Designing a small helical binder for amicyanin

The target is amicyanin from Actinomycetes: MAVGAAMLALTACSPAVSTPGPTTSMPSMSMPTTSQSTSDQPVATNTVSIKNFAFDPAVITVKVGTTVTWTNADQDPHTVTSDGKSGPLNSKPFNQGDTFQYTFTQAGTFSYLCTIHPFMTATVTVTP

The starting binder, a miniprotein of 64 residues: SSSDEDEEIERMFRRFVKTVKEFGFDGRTKRRLIKAFERAIRSAYERNPERYREIKERLERELS

The two are predicted to dock like this:
């Protein structure tokens, strides 16, 4: 019984740098690269905080009959104004610490913005 | 398309001007809000400086 197998596996191990995992999670917009306050998933809540020039959460869902409250935490005045001609949201400018409320009586998707800072956009989805 | 973008910015401009005129902010606040609006649209007109200049002149004319 003579089986001579010299296995010379000379492998130069590079200094260990693991390949970064391909983590393609949804925050590509916030990839750390930009400070946009956009959220892709609807949050079930009836309260929205306005701070850092953003509606937080930017995308919410509520049931028909829900009253939503916006609270301005920024020093700048803001509005809550529908993004369409027929939308129901039409606040006056309101200051830090003030609130605006609206009760949604119809199901649908309601896009809105601040007319003073028009890059501030958001959505309420209303389900039956 | 850039014509859709121009229409969107025109709507933003008209809403901004209407809001500022109707509420009547004091002069310091108004100038600060105007500058913030100009910054917000600057990237949209990065490749069209004449259009951006037009919007700035319109803001001055409407709100100064």
């Amino acid at each position: 019984m003579a089986v001579g197998a010299a296995m010379l596996a000379l492998t130069a191990c590079s200094p260990a740098v693991s390949t970064p995992g391909p983590t393609t999670s949804m925050p590509s917009m916030s990839m750390p690269t930009t400070s946009q306050s956009t959220s892709d998933q609807p949050v079930a809540t009836n309260t929205v905080s306005i701070k850092n020039f953003a509606f937080d959460p930017a995308v919410i869902t509520v049931k028909v009959g829900t009253t939503v409250t916006w609270t301005n935490a920024d020093q700048d005045p803001h509005t809550v104004t529908s993004d369409g001609k027929s939308g129901p949201l039409n606040s006056k400018p309101f200051n830090q610490g003030d609130t605006f409320q609206y009760t949604f009586t119809q199901a649908g998707t309601f896009s809105y913005l601040c007319t003073i800072h028009p890059f501030m956009t958001a959505t309420v989805t209303v389900t039956p | 398309s850039s014509s859709d973008e121009d229409e969107e910015i025109e709507r933003m401009f008209r809403r901004f001007v209407k809001t500022v005129k109707e509420f009547g902010f004091d002069g310091r606040t108004k100038r600060r809000l105007i500058k913030a609006f100009e910054r917000a649209i600057r990237s949209a007109y990065e490749r069209n400086p004449e259009r951006y200049r037009e919007i700035k002149e319109r803001l001055e004319r409407e709100l100064s």

The site lies almost entirely in the target's loops. It includes the stretch from Thr115 to Phe119, together with Phe53, Gln75, Asp76, Pro77, Asp83, Lys92 and Pro93, and Leu113 on a strand. The binder faces it with two helices and the loop between them. Each candidate is compared with the parent sequence, meaning the best design up to that point. All structures and binding outcomes here are computed, and none is measured.

1. Problem: Binder Phe16, in helix 1, rests against target Ile116. What does Phe16His do? Solution: The candidate is superior by the score, and the change is kept. His16 hydrogen-bonds to the backbone of target Ile116, and its own backbone bonds to that of Thr115. Nearby, binder Arg15 trades its contact with Thr115 for Leu113 and Pro118, while binder Thr19 settles against Thr115. A polar ring probably suits this spot because the target's loop offers backbone groups that phenylalanine's ring cannot pair with.

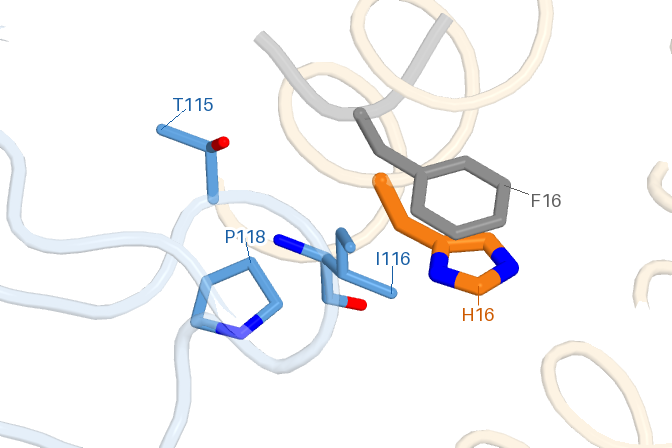
Phe16His beside Thr115, Ile116 and Pro118, with the old side chain in gray, the new one in orange and target residues in blue. Only one of the repeated predictions is pictured each time, with dashes for its possible hydrogen bonds; the description keeps to bonds found in a majority of the models.

2. Problem: In helix 2, binder Ala40 touches target Phe119. How does Ala40Pro fare? Solution: It is far inferior by the score, and no reliable binding position is predicted. Proline lacks the backbone hydrogen that a helix needs, so it likely distorts helix 2.

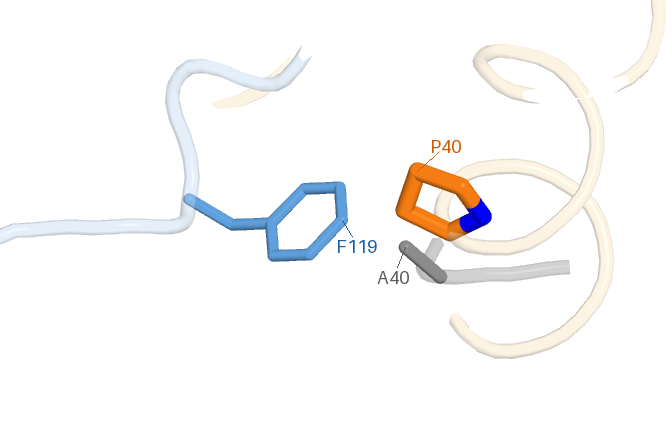
Ala40Pro with target Phe119.

3. Problem: Binder Arg32, in helix 2, lies against target Asp76 and forms a salt bridge with it. What follows from Arg32Ser? Solution: By the score, the candidate is far inferior, and its placement on the target is uncertain. Serine is short and uncharged, so the lost bridge is the likely cause.

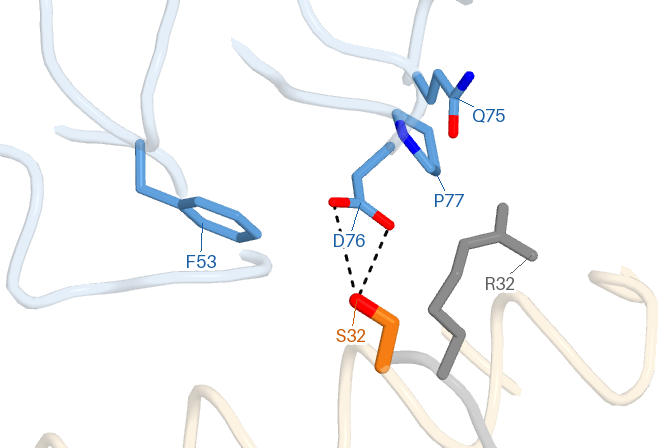
Arg32Ser with target Phe53, Gln75, Asp76 and Pro77.

4. Problem: What if the same arginine, paired with target Asp76, undergoes Arg32Glu? Solution: This too is far inferior by the score, with no dependable model of the complex. Glutamate would put a negative charge beside the aspartate, presumably turning attraction into repulsion.

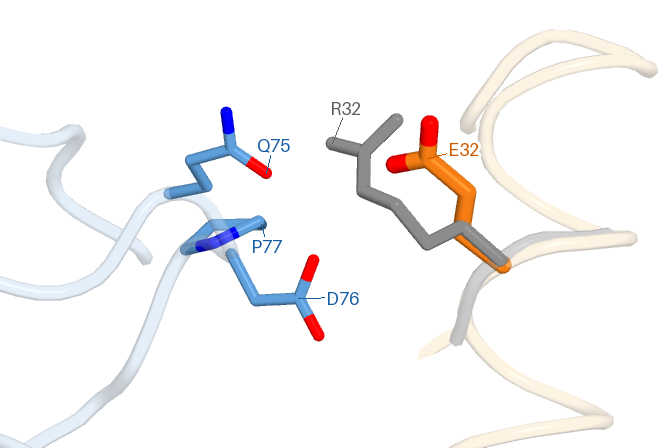
Arg32Glu laid onto the earlier design's pose, with target Gln75, Asp76 and Pro77.

5. Problem: Binder Leu33, in helix 2, nestles among target Asp76, Pro77 and Ile116. How does Leu33Phe compare? Solution: The score marks it as far inferior, and the binder finds no convincing position. Phenylalanine is also hydrophobic, but its broad, rigid ring may not fit the space that leucine fills.

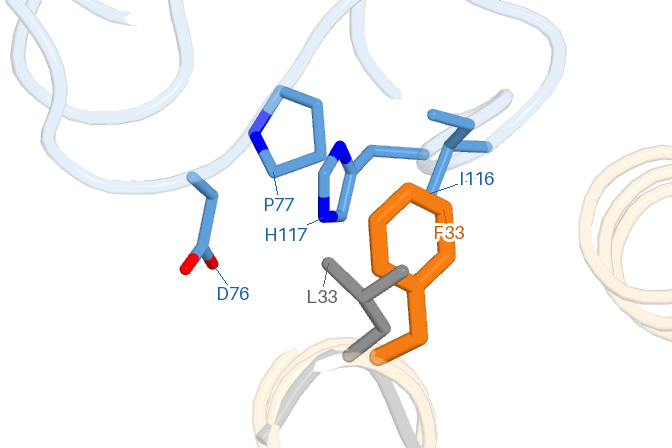
Leu33Phe laid onto the earlier design's pose, with target Asp76, Pro77, Ile116 and His117.

6. Problem: Binder Phe23, in helix 1, leans on target Lys92 and Pro93. What comes of Phe23Asn? Solution: The result is far inferior by the score, and the predicted complex is unreliable. Aromatic rings stack well against proline, and a small polar amide probably cannot replace that surface.

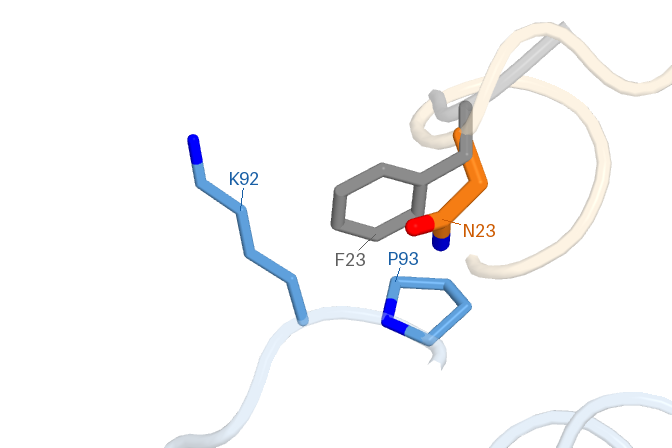
Phe23Asn laid onto the earlier design's pose, with target Lys92 and Pro93.

7. Problem: Binder Met12, in helix 1, contacts target Pro118 and Phe119. What is the effect of Met12Trp? Solution: The candidate proves far inferior by the score, leaving the binding arrangement in doubt. Flexible methionine can mould itself around the two rings, whereas tryptophan may be too bulky and stiff.

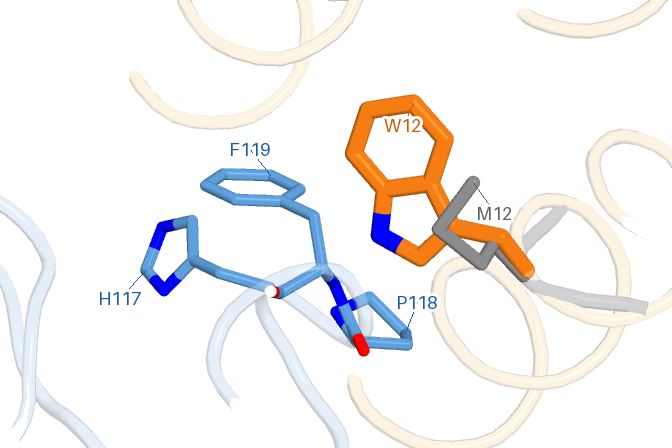
Met12Trp laid onto the earlier design's pose, with target His117, Pro118 and Phe119.

8. Problem: Binder Arg15, in helix 1, forms a salt bridge with target Asp83 and touches Leu113 and Pro118. What happens with Arg15Ile? Solution: By the score it is far superior, and it becomes the parent sequence. Ile15 sits against target Thr115 and Pro118. Binder Thr19 gains a hydrogen bond to the backbone of Thr115, while His16 loses its backbone bond to that residue. A compact hydrophobic side chain apparently serves this surface well enough to outweigh the lost salt bridge.

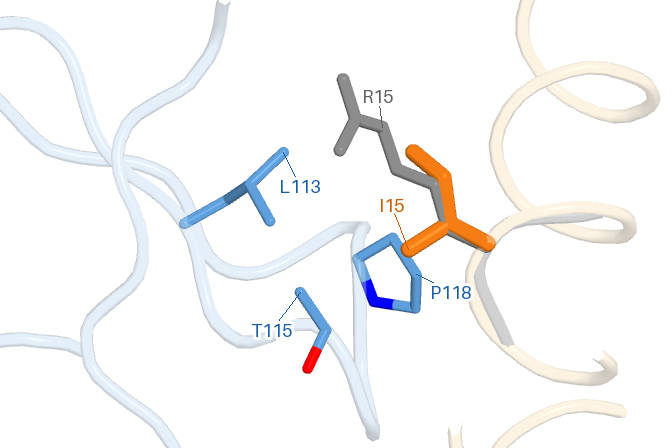
Arg15Ile with target Leu113, Thr115 and Pro118, the old binder laid onto the new pose.

9. Problem: Binder Arg32 still forms its salt bridge with target Asp76. How does Arg32Lys fare? Solution: It is inferior by the score, though less severely than serine or glutamate. Lys32 keeps the bridge, but binder Leu33 loses contact with Asp76. Positive charge seems to be only part of the requirement, and arginine's longer reach and forked tip may supply the rest.

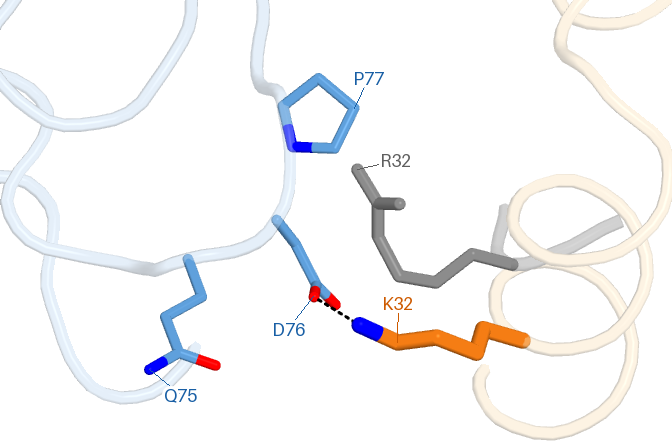
Arg32Lys with target Gln75, Asp76 and Pro77.

10. Problem: With binder Leu33 touching target Asp76, Pro77 and Ile116, what does Leu33Pro do? Solution: The candidate comes out far inferior by the score. Of those three partners, Pro33 retains only Ile116. It probably both underfills the space and strains the helix.

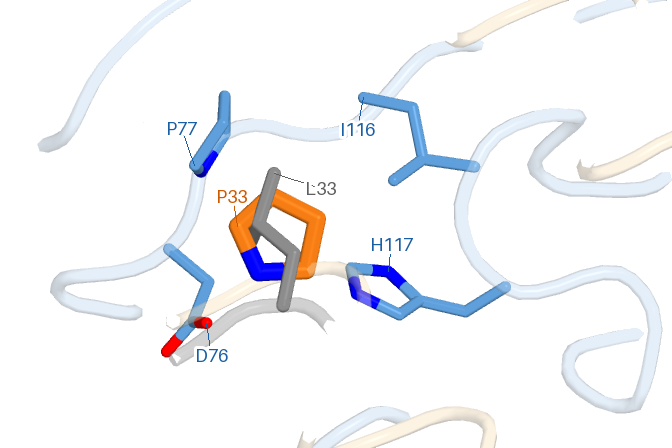
Leu33Pro with target Asp76, Pro77, Ile116 and His117.

11. Problem: What about Leu33His, at the same leucine among target Asp76, Pro77 and Ile116? Solution: Far inferior by the score, it yields no trustworthy placement. A flat, polar ring is likely a poor match for the hydrocarbon surfaces of Pro77 and Ile116.

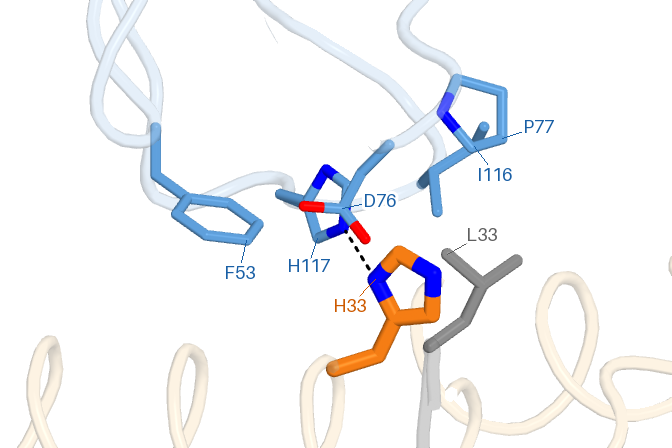
Leu33His with target Phe53, Asp76, Pro77, Ile116 and His117.

12. Problem: Binder Ala40 meets target Phe119 with its methyl group. What follows from Ala40Phe? Solution: This candidate is superior by the score, and the change is carried forward. Phe40 has the same partner, but its ring probably covers more of it. Unlike proline, it also leaves the helix's backbone hydrogen bonding possible.

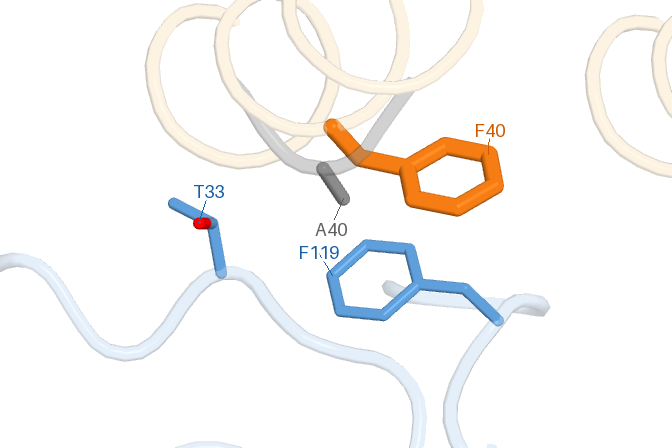
Ala40Phe with the target's Thr33 and Phe119, the old binder laid onto the new pose.

13. Problem: Binder Ala36, in helix 2, lies against target Phe53. What is the effect of Ala36Ser? Solution: The two designs are about level by the score, so alanine stays. Ser36 keeps the contact and adds a hydrogen bond to target Asp76. That bond may only repay the cost of taking the hydroxyl away from water.

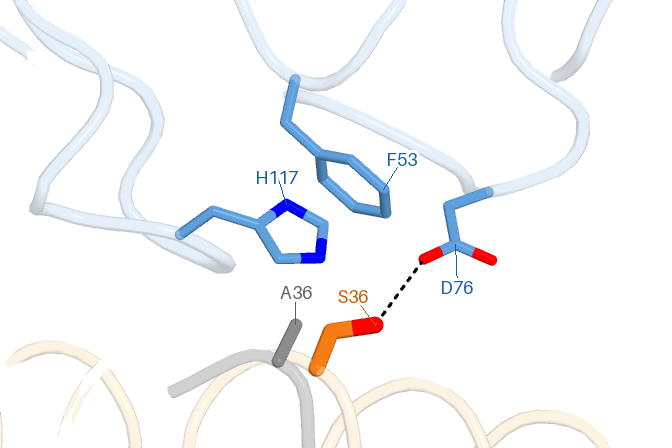
Ala36Ser with target Phe53, Asp76 and His117.

14. Problem: Binder Leu33 spans target Asp76, Pro77 and Ile116. How does Leu33Val compare? Solution: The score puts it far inferior to the parent sequence. The binder shifts, and Val33 touches target Pro118 instead. Binder Thr19 loses a hydrogen bond to Thr115, and binder Phe25 parts from Pro77. Together with the other changes here, this suggests that leucine's particular length and shape keep the binder seated.

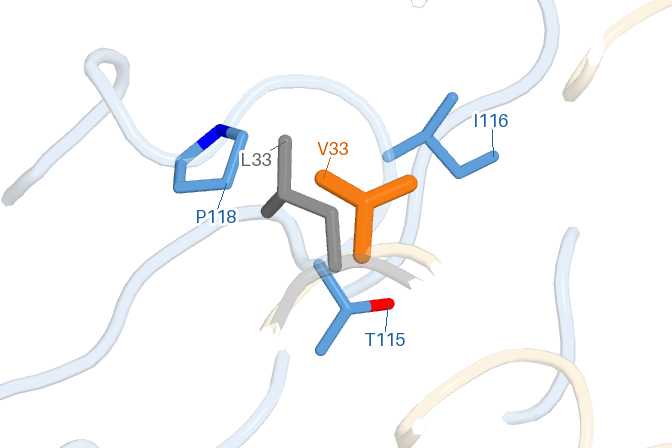
Leu33Val with target Thr115, Ile116 and Pro118, the old binder laid onto the new pose.

15. Problem: Binder Phe25, in the loop between the helices, contacts target Pro77, Pro93 and Ile116. What comes of Phe25Gly? Solution: It is far inferior by the score, and the binder cannot be placed with any certainty. Glycine removes a ring that links three hydrophobic target residues, and it may also loosen the loop.

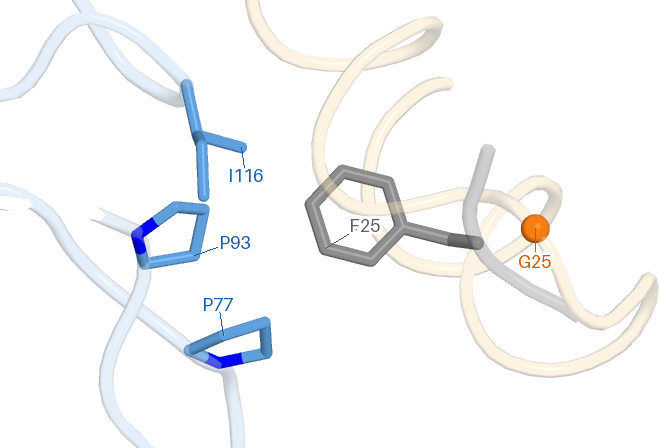
Phe25Gly laid onto the earlier design's pose, with target Pro77, Pro93 and Ile116.

16. Problem: Binder Phe23 now rests on target Pro93. What happens with Phe23Tyr? Solution: By the score there is little difference, and phenylalanine remains. Tyr23 makes the same contact. Set beside the asparagine result, this suggests that the ring matters and an added hydroxyl is merely tolerated.

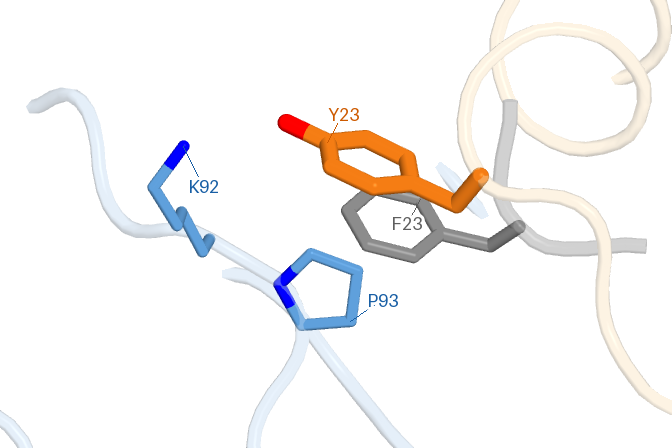
Phe23Tyr with target Lys92 and Pro93.

17. Problem: Binder Phe37, in helix 2, touches target Pro118 and Phe119. How does Phe37Met fare? Solution: The candidate is comparable by the score and is not adopted. The binder moves, and Met37 touches only Phe119. Another sizeable hydrophobic side chain seems adequate, although the contacts do not show why losing Pro118 costs so little.

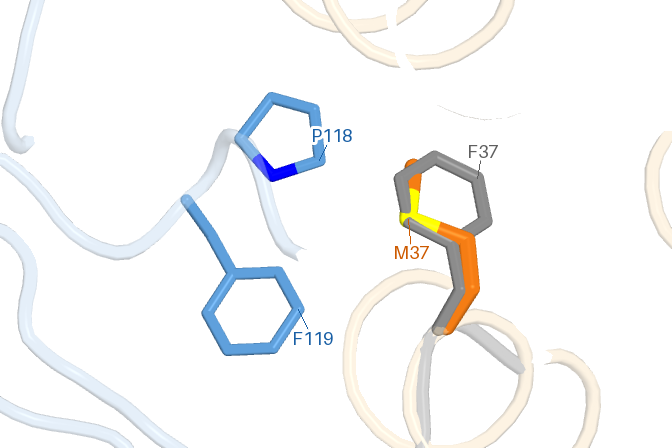
Phe37Met with target Pro118 and Phe119, the old binder laid onto the new pose.

18. Problem: Binder Asp4, early in helix 1, has no lasting contact with the target. What does Asp4Glu do? Solution: The score is essentially unchanged, and the parent sequence stands. Glu4 also stays clear of the target, so swapping one acid for another probably leaves the interface undisturbed.

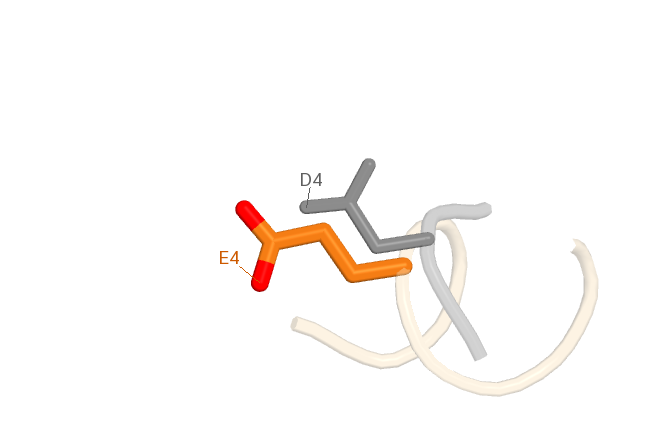
Asp4Glu, with no target residue near enough to draw.

19. Problem: Binder Phe13, in helix 1, makes no consistent contact with the target. What follows from Phe13Val? Solution: It is on a par with the parent sequence by the score, and is not kept. Val13 has no regular target partner either. The binder's position shifts, for reasons the contacts do not reveal.

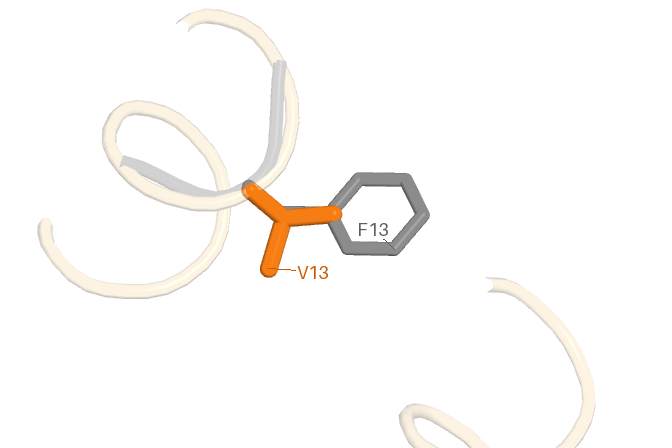
Phe13Val with the old binder laid onto the new pose and no target residue near enough to draw.

The best design carries Phe16His, Arg15Ile and Ala40Phe. It is far superior to the starting binder by the score, and its interface is predicted with confidence.

Its sequence is: SSSDEDEEIERMFRIHVKTVKEFGFDGRTKRRLIKAFERFIRSAYERNPERYREIKERLERELS

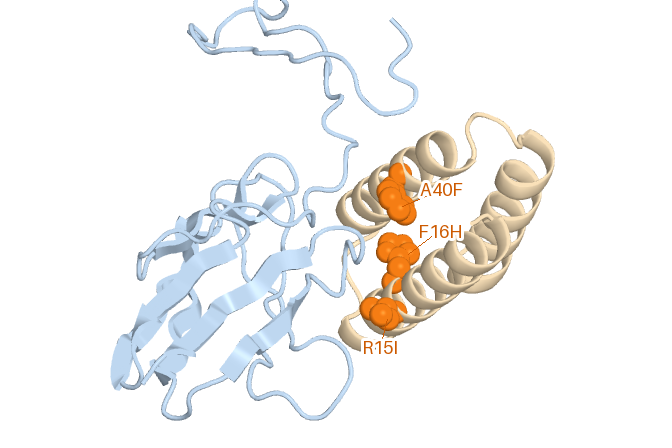
The whole final complex, with the target in pale blue, the binder in pale orange and the side chains that differ from the start as orange spheres.

What does this target want from a binder? The predictions favor a hydrophobic face with a few well-placed polar groups. Around target Pro77, Pro93 and Ile116, they favor leucine at binder position 33, phenylalanine at 25 and an aromatic ring at 23. Over target Thr115, Pro118 and Phe119, they favor isoleucine at binder position 15, methionine at 12 and phenylalanine at 40, with phenylalanine or methionine at 37.

Among polar contacts, the predictions favor arginine at binder position 32 to pair with target Asp76, and histidine at 16 to bond with the backbone of Ile116. In the final model, binder Thr19 also hydrogen-bonds to target Thr115, and binder Arg11 forms a salt bridge with Asp83, though neither position is varied here.

The predictions disfavor proline at helical positions 33 and 40, tryptophan at 12, and loss of the rings at 23 and 25. They also disfavor every replacement tried for Arg32 and Leu33, even the chemically similar ones. The changes tried at binder positions 4, 13 and 36 make little difference to predicted binding.